The target was the periplasmic pH-dependent serine endoprotease DegQ from Delftia acidovorans.

Target sequence: MGIGFAIPVSTARLVLDGIVKDGQVTRGWIGAEPNELSPELAETFGVKASEGVIITGVLQDGPAAQAGLRPGDVITKVGDKAISNVSELLSTVASLKPGVETKFALLRGDTPTEITITPGKRPNTPRRAPQR

Starting nanobody (VHH), numbered sequentially along the chain: EVQLQASGGGFVQPGGSLRLSCAASGATFDYGGIGWFRQAPGKEREFVSAISLQNAEIHYYADSVKGRFTISRDNSKNTVYLQMNSLRAEDTATYYCAWALVYYDPSEYKYWGQGTQVTVSS

Predicted structure:
């Protein structure tokens, strides 16, 4: 007497379809390196903010650089969404439409600043090891 | 404290290629970046390229090497590479790697490795 269960084909297909759909959705990208705001990073960049996500790098000639984002800026809001940690920033930026201007609220030192960034599409990086 | 070792220098003819390696120890690789600098005899040390240790997509090149040099890293080996192609006599120098928390700004580099000599000669 068997007690095995066969996984229905429709269930397996639904899971695969969902993964492909989610993985193929266009994602926003700004070319910035975020970090959790730590006392060490706050001191290094001269920032007194207690909440938000500090930017520690900005890709040369990328969307963030072109919009005037600088290393040391602390992102506090994207559009209408408050940002308190790196995970929130990354997911919020990924949900933005490439090519559509979005306002970013930030602290530059002690100064509240707002900039407008036009996100790009996240670059596809082909695997190049070891042939390239 | 950060300790850096640059390697991979050598003699090469113009048009040739070399790959430099920068191995770091004693540093937290969660922050900052590695920069490559070079200094020819009688000249000031100049910036060549930098890459984030946190996110390899964030990198920088001096205009004089853009398109010929490629910076990259191997997360599994805590190593940063500088692939130098289409080498010219003007690329002859001692190459240094350095670490900085504010790696975007060449003037912020405080921790320097030993140099490795690159000589491009016909």
């Amino acid at each position: 007497m068997g007690i095995g269960f066969a996984i229905p084909v429709s269930t397996a297909r639904l899971v695969l379809d969902g993964i492909v759909k989610d993985g193929q959705v266009t994602r926003g990208w700004i070319g910035a390196e975020p970090n959790e705001l730590s006392p060490e990073l706050a001191e290094t960049f001269g920032v007194k903010a207690s909440e938000g996500v500090i930017i520690t790098g900005v890709l040369q000639d990328g969307p963030a650089a072109q919009a005037g984002l600088r290393p040391g800026d602390v992102i506090t809001k994207v559009g209408d969404k408050a940002i308190s940690n790196v995970s929130e920033l990354l997911s919020t930026v990924a949900s933005l439409k490439p090519g559509v201007e979005t306002k970013f609220a930030l602290l530059r030192g002690d100064t509240p600043t707002e900039i407008t960034i036009t996100p790009g599409k996240r670059p596809n990086t082909p695997r190049r090891a070891p042939q390239r | 404290e950060v300790q850096l070792q640059a390697s991979g220098g050598g003699f090469v003819q113009p048009g040739g290629s070399l790959r430099l390696s920068c191995a770091a120890s004693g540093a937290t690789f969660d922050y900052g970046g590695i920069g490559w600098f070079r200094q020819a005899p009688g000249k000031e040390r100049e910036f060549v390229s930098a890459i984030s240790l946190q996110n390899a997509e964030i990198h920088y090149y001096a205009d004089s090497v853009k398109g010929r040099f490629t910076i990259s890293r191997d997360n599994s080996k805590n190593t940063v590479y500088l692939q130098m192609n289409s080498l010219r006599a003007e690329d002859t120098a001692t190459y240094y790697c350095a670490w900085a928390l504010v790696y975007y700004d060449p003037s912020e580099y405080k921790y320097w490795g030993q140099g490795t000599q690159v000589t491009v000669s016909s």

All structures and binding outcomes here were predicted by computation, and none was measured.

## Candidate 1: E108K

E108K, in the binder's CDR3, raised predicted affinity over the starting design. Neither the glutamate nor the lysine held a steady contact with the target, so the contacts did not explain the benefit of this charge reversal. The candidate became the parent, the design on which further mutations were made.

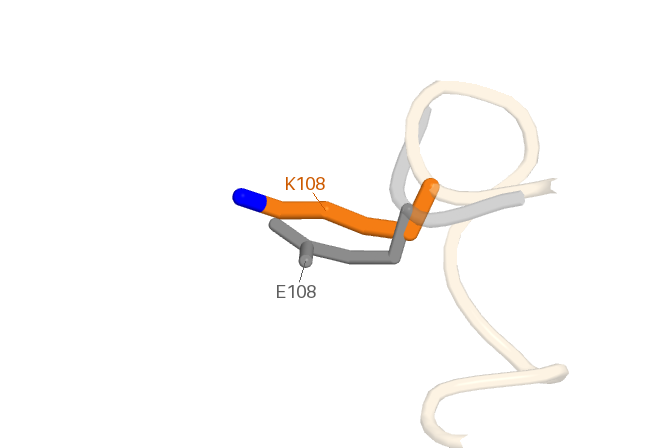
E108K is shown with the old side chain in gray and the new one in orange; target residues, blue in close-ups, are too distant to appear here. These views use one predicted model apiece and draw its polar contacts as dashes; a bond that most other predictions lack is treated as absent in the text.

## Candidate 2: L101Y

With L101Y in CDR3, predicted affinity fell. The leucine had rested against the target's helical T44, whereas the tyrosine lay against nearby L41 and the binder sat in a different pose. The larger, stiffer ring may not have fitted against this helix without moving the rest of the interface. The parent kept its leucine.

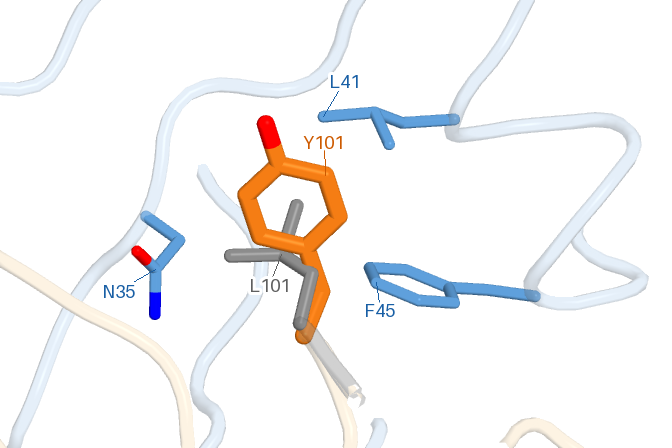
L101Y is shown near target N35, L41 and F45, with the old binder laid onto the new pose.

## Candidate 3: Q54G

The CDR2 mutation Q54G sent predicted affinity down sharply. The glutamine had lain against target E33 and hydrogen-bonded to target N35; with glycine, the binder could not be placed reliably. Glycine offers no side chain for either contact and also loosens the backbone, and both effects could have contributed. The mutation was dropped.

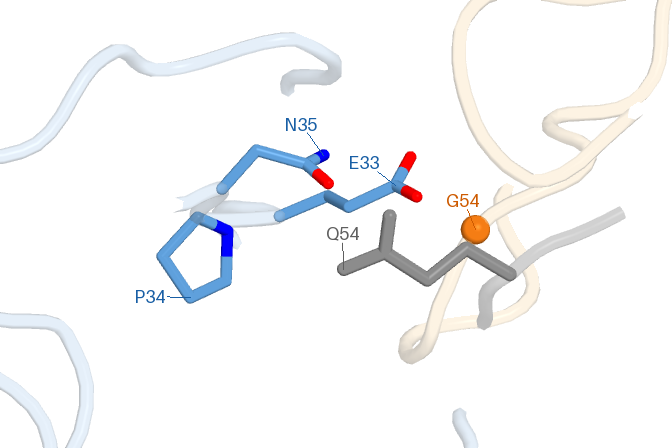
Q54G is shown with target E33, P34 and N35.

## Candidate 4: S52D

Predicted affinity fell steeply with S52D, also in CDR2. The parent's serine formed a hydrogen bond to target E33, and the variant had no dependable binding pose. Aspartate replaced a small hydrogen-bond donor with a negative charge, which the target's carboxylate probably repelled. Serine was retained.

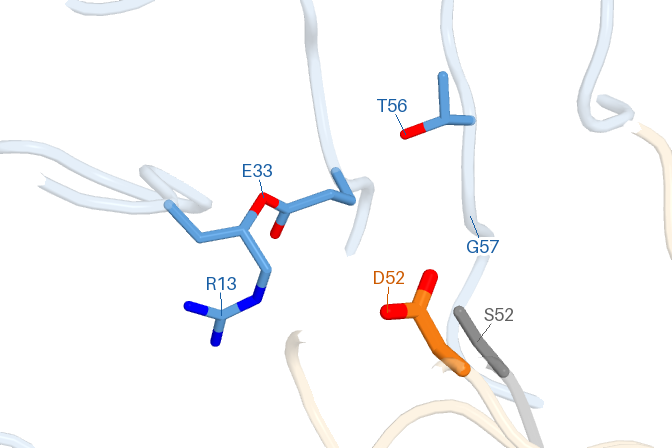
S52D is shown among target R13, E33, T56 and G57.

## Candidate 5: S52P and Y104R

Pairing S52P in CDR2 with Y104R in CDR3 caused a large fall in predicted affinity. In the parent, S52 bonded to target E33, and Y104 leaned on target F45 and P71. No convincing complex emerged for the variant. Proline lacks the serine's hydroxyl and constrains the backbone, while arginine would bring a charge to a nonpolar patch. Either could have been responsible, and neither was kept.

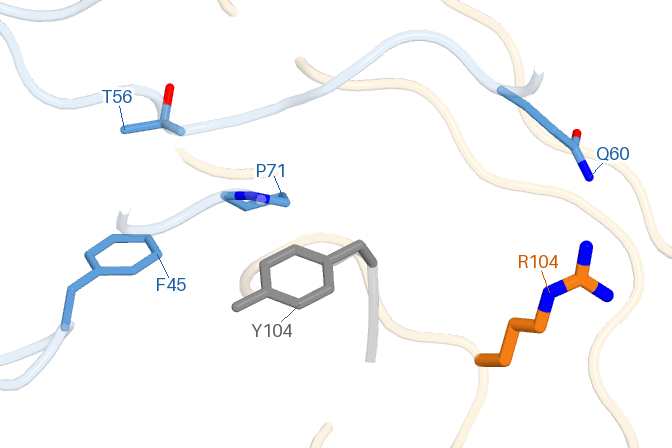
Y104R is shown with target F45, T56, Q60 and P71, with the variant laid onto the parent's pose.

## Candidate 6: I58S

I58S in CDR2 lowered predicted affinity greatly. The isoleucine had nestled against target A32, E33, G57, V58 and L59, bridging separate stretches of the chain. With serine, the binder's position became uncertain. A small polar side chain probably left this largely nonpolar surface unfilled, and the parent stood unchanged.

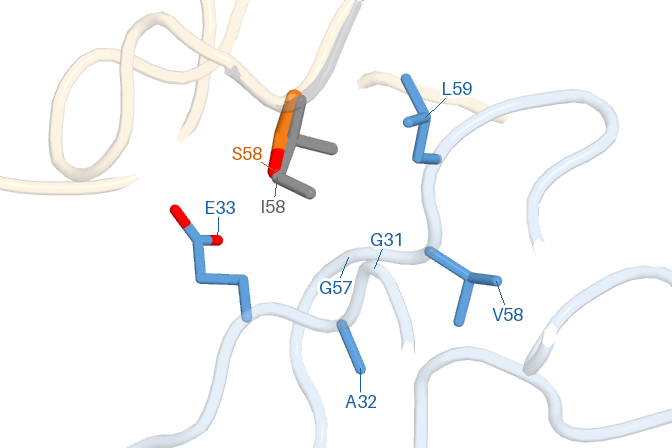
I58S is shown with target G31 to E33 and G57 to L59, with the variant laid onto the parent's pose.

## Candidate 7: I58T

At the same position, I58T also left predicted affinity far below the parent's. No reliable pose replaced the one in which isoleucine covered the target strands around A32 and G57. Threonine shares isoleucine's branching near the backbone but is shorter and carries a hydroxyl, which suggested that the site needed nonpolar bulk and that branching alone was insufficient. Isoleucine stayed.

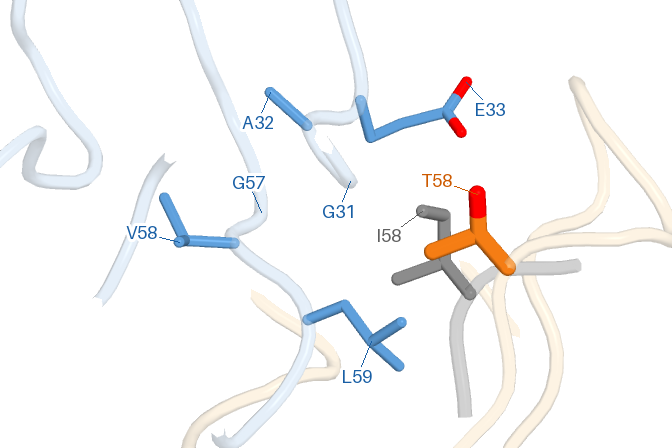
I58T is shown against target G31 to E33 and G57 to L59.

## Candidate 8: Y31I and H59Y

Predicted affinity rose when Y31I in CDR1 was combined with H59Y in CDR2. The parent's Y31 had no lasting contact with the target, and the isoleucine only grazed target N35. At binder position 59, histidine and tyrosine both rested on the target's L59.

The larger tyrosine ring may have covered that leucine better, but the contacts changed too little to establish a cause, and the gain belonged to the pair. Both mutations joined E108K in the new parent.

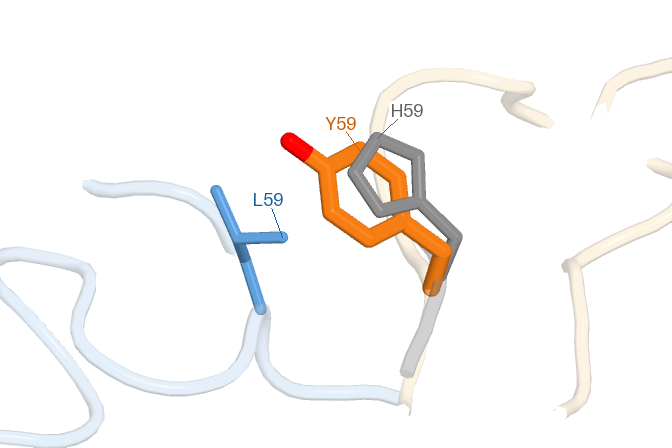
The binder's H59Y is shown beside target L59.

## Candidate 9: Y103K

Y103K in CDR3 brought a steep fall in predicted affinity. The tyrosine had hydrogen-bonded to target E33, and the lysine variant lacked a credible pose. Although lysine could in principle pair with that glutamate, a flexible charged chain was apparently no substitute for a hydroxyl held in place by a rigid ring. The mutation was discarded.

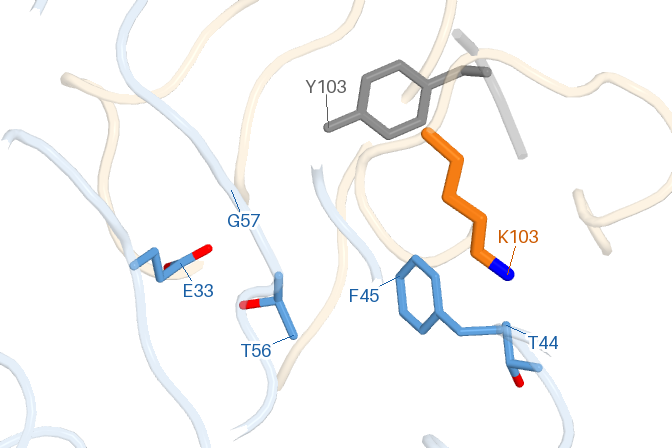
Y103K is shown with target E33, T44, F45, T56 and G57.

## Candidate 10: I31H and Y103M

Together, I31H in CDR1 and Y103M in CDR3 lowered predicted affinity by a wide margin. Histidine lost the isoleucine's faint contact with target N35, and methionine merely brushed target E33, where tyrosine had made a hydrogen bond. The binder moved, and its L101 picked up a contact with target E40. The missing hydrogen bond seemed the likelier cause in light of Y103K, though the histidine could not be excluded. Neither mutation was carried forward.

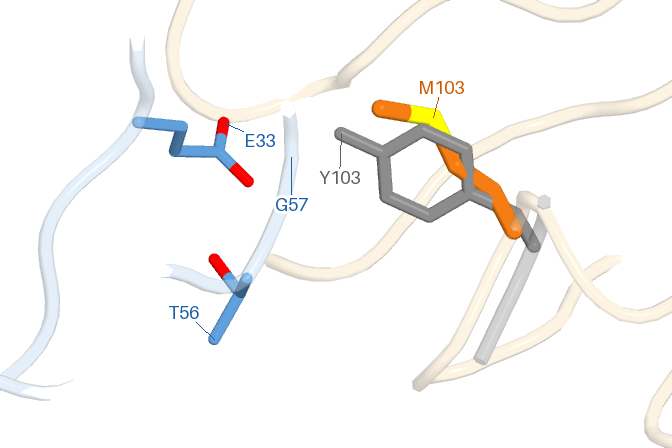
Y103M is shown with target E33, T56 and G57.

## Candidate 11: I58K

Predicted affinity dropped heavily with I58K. In this parent, the CDR2 isoleucine sat against target G31, A32, G57, V58 and L59, while the lysine variant could not be positioned with confidence. Lysine has a long aliphatic stem, but burying its charged tip on such a surface would probably be costly. The parent was kept.

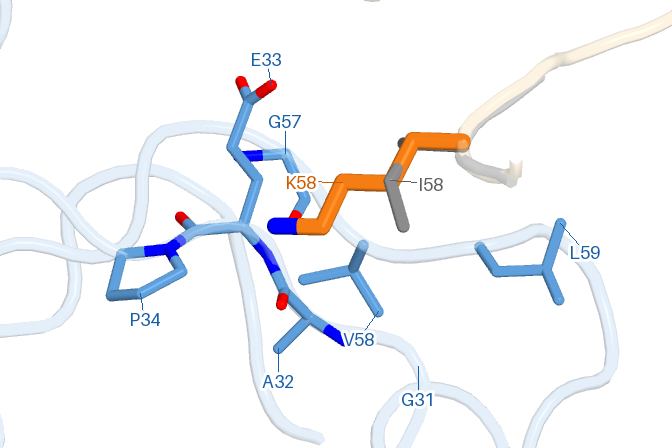
I58K is shown with target G31 to P34 and G57 to L59, with the variant laid onto the parent's pose.

## Candidate 12: I58H

I58H likewise produced a large fall in predicted affinity and was not adopted. Isoleucine's fit against the target's glycines and aliphatic residues gave way to an uncertain pose. Histidine is flat and polar, and taken with serine, threonine and lysine, it pointed to a site that favored a compact hydrophobic side chain.

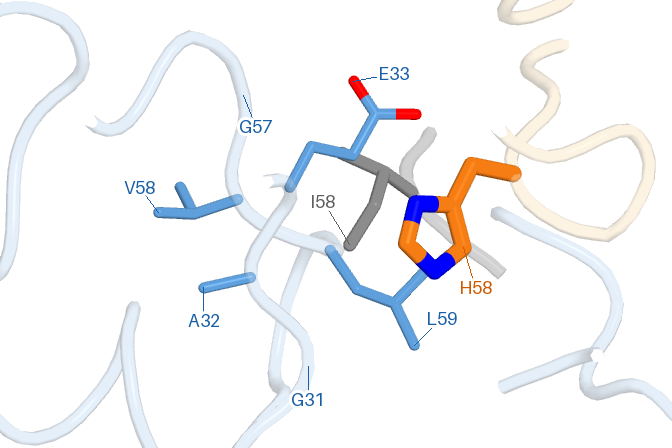
I58H is shown against target G31 to E33 and G57 to L59.

## Candidate 13: Y104H

With Y104H in CDR3, predicted affinity rose sharply. Tyrosine had touched both F45 and P71 of the target; histidine kept the contact with P71 alone, and the pose changed. The smaller ring may have let the binder settle more favorably while still presenting a flat face to the proline, although the local contacts did not by themselves explain so large a gain. This candidate became the parent.

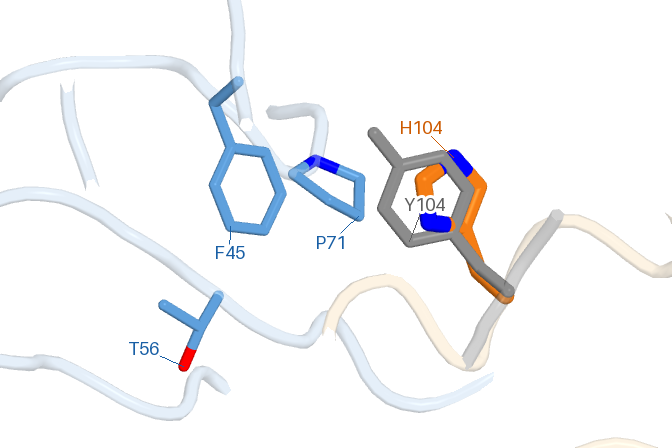
Y104H is shown with target F45, T56 and P71.

## Candidate 14: E57D and L101Y

E57D in CDR2 and L101Y in CDR3 together drove predicted affinity far down. The glutamate had made a hydrogen bond to target W29 and a salt bridge to target R122. In the altered pose, aspartate made neither and only skimmed target L59, perhaps because it was one carbon too short.

The tyrosine kept the leucine's contacts with target L41 and T44, and added packing and a hydrogen bond with target E40. Even so, L101Y had been unfavorable alone in an earlier parent, so the loss could not be assigned to E57D only. Both mutations were set aside.

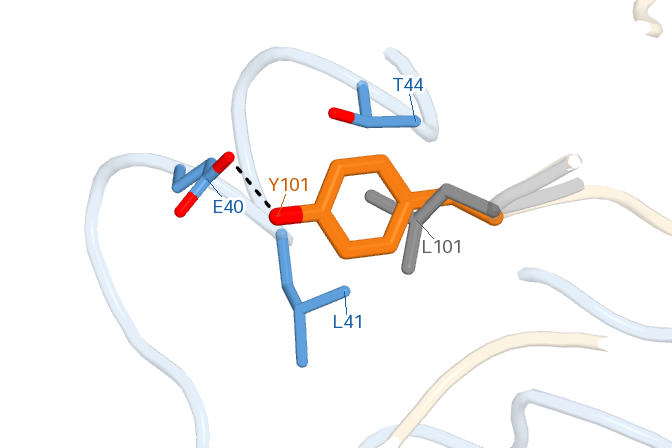
L101Y is shown with target E40, L41 and T44.

## Candidate 15: Q54Y and Y59H

A large fall in predicted affinity followed Q54Y and the reversion Y59H, both in CDR2. Y54 still lay against target E33 but lacked the glutamine's hydrogen bond to target N35, while H59 remained on target L59. As the binder shifted, its Y60 gained a contact with target Q60 and its I58 lost one with target G31.

A need for the bond to N35 would fit both this result and Q54G. However, the reversion also undid part of a favorable pair, so the cause remained open. The parent retained Q54 and Y59.

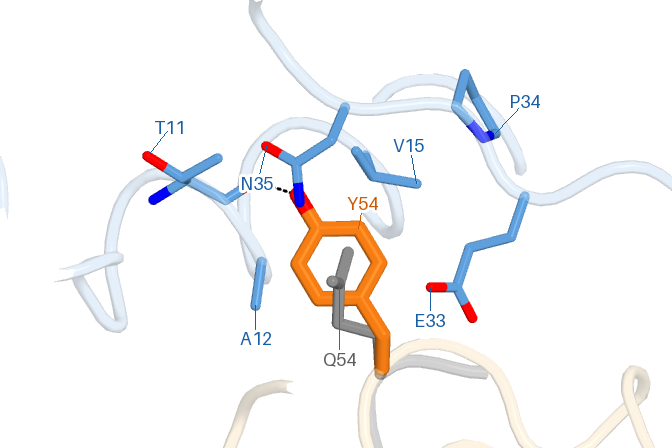
Q54Y is shown with target T11, A12, V15, E33, P34 and N35, with the old binder laid onto the new pose.

## Candidate 16: Y103R

Predicted affinity fell far below the parent's with Y103R in CDR3. The mutation removed the tyrosine that bonded to target E33, and no trustworthy pose remained. As with lysine, an opposite charge did not compensate. Alongside the methionine variant, this suggested that the shape and placement of the hydrogen-bond donor mattered more than charge. Tyrosine was kept.

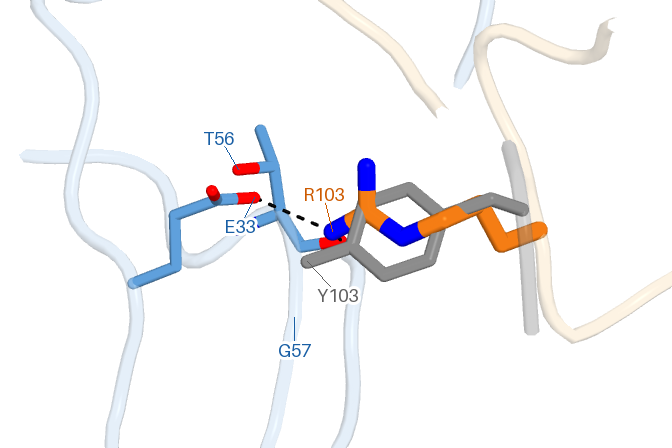
Y103R is shown with target E33, T56 and G57.

## The final design

Candidate 13 was the best design overall. It carried Y31I, H59Y, Y104H and E108K, and its predicted affinity was far above that of the starting nanobody.

Final sequence: EVQLQASGGGFVQPGGSLRLSCAASGATFDIGGIGWFRQAPGKEREFVSAISLQNAEIYYYADSVKGRFTISRDNSKNTVYLQMNSLRAEDTATYYCAWALVYHDPSKYKYWGQGTQVTVSS

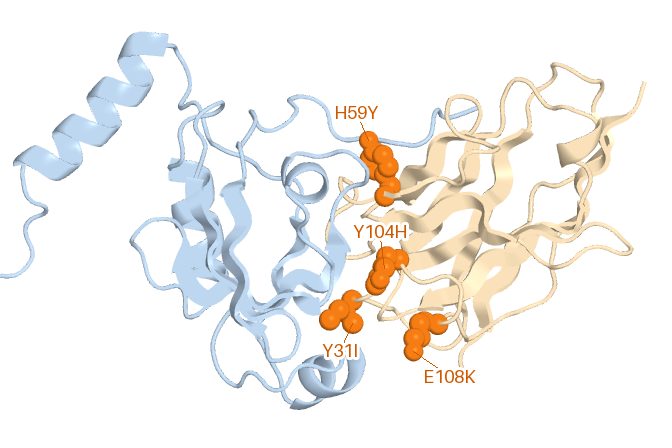
The final complex is shown with the target in pale blue, the binder in pale orange and the side chains that differ from the start as orange spheres.

## What this target wanted from a binder

The predictions favored an interface carried mainly by CDR2 and CDR3, with hydrophobic I58 seated on the target strands around A32 and G57. Neutral donors at binder S52 and Y103 bonded to target E33, binder Q54 reached target N35, and the long acidic side chain of binder E57 engaged target W29 and R122.

Around this core, the confidently modelled final complex placed the binder's aliphatic I31, L101 and V102 on the target helix bearing L41, T44 and F45. Rings at binder Y59 and H104 covered target L59 and P71, respectively, with histidine much preferred to tyrosine at 104. From the framework, Y60 and Y61 hydrogen-bonded to target V58 and Q60, and K66 paired with target D61, though none of these was varied.

The predictions argued against polar or charged residues at binder position 58, an acid at 52, glycine at 54, tyrosine at 101 and basic residues at 103. They favored leaving the core intact and making changes around it.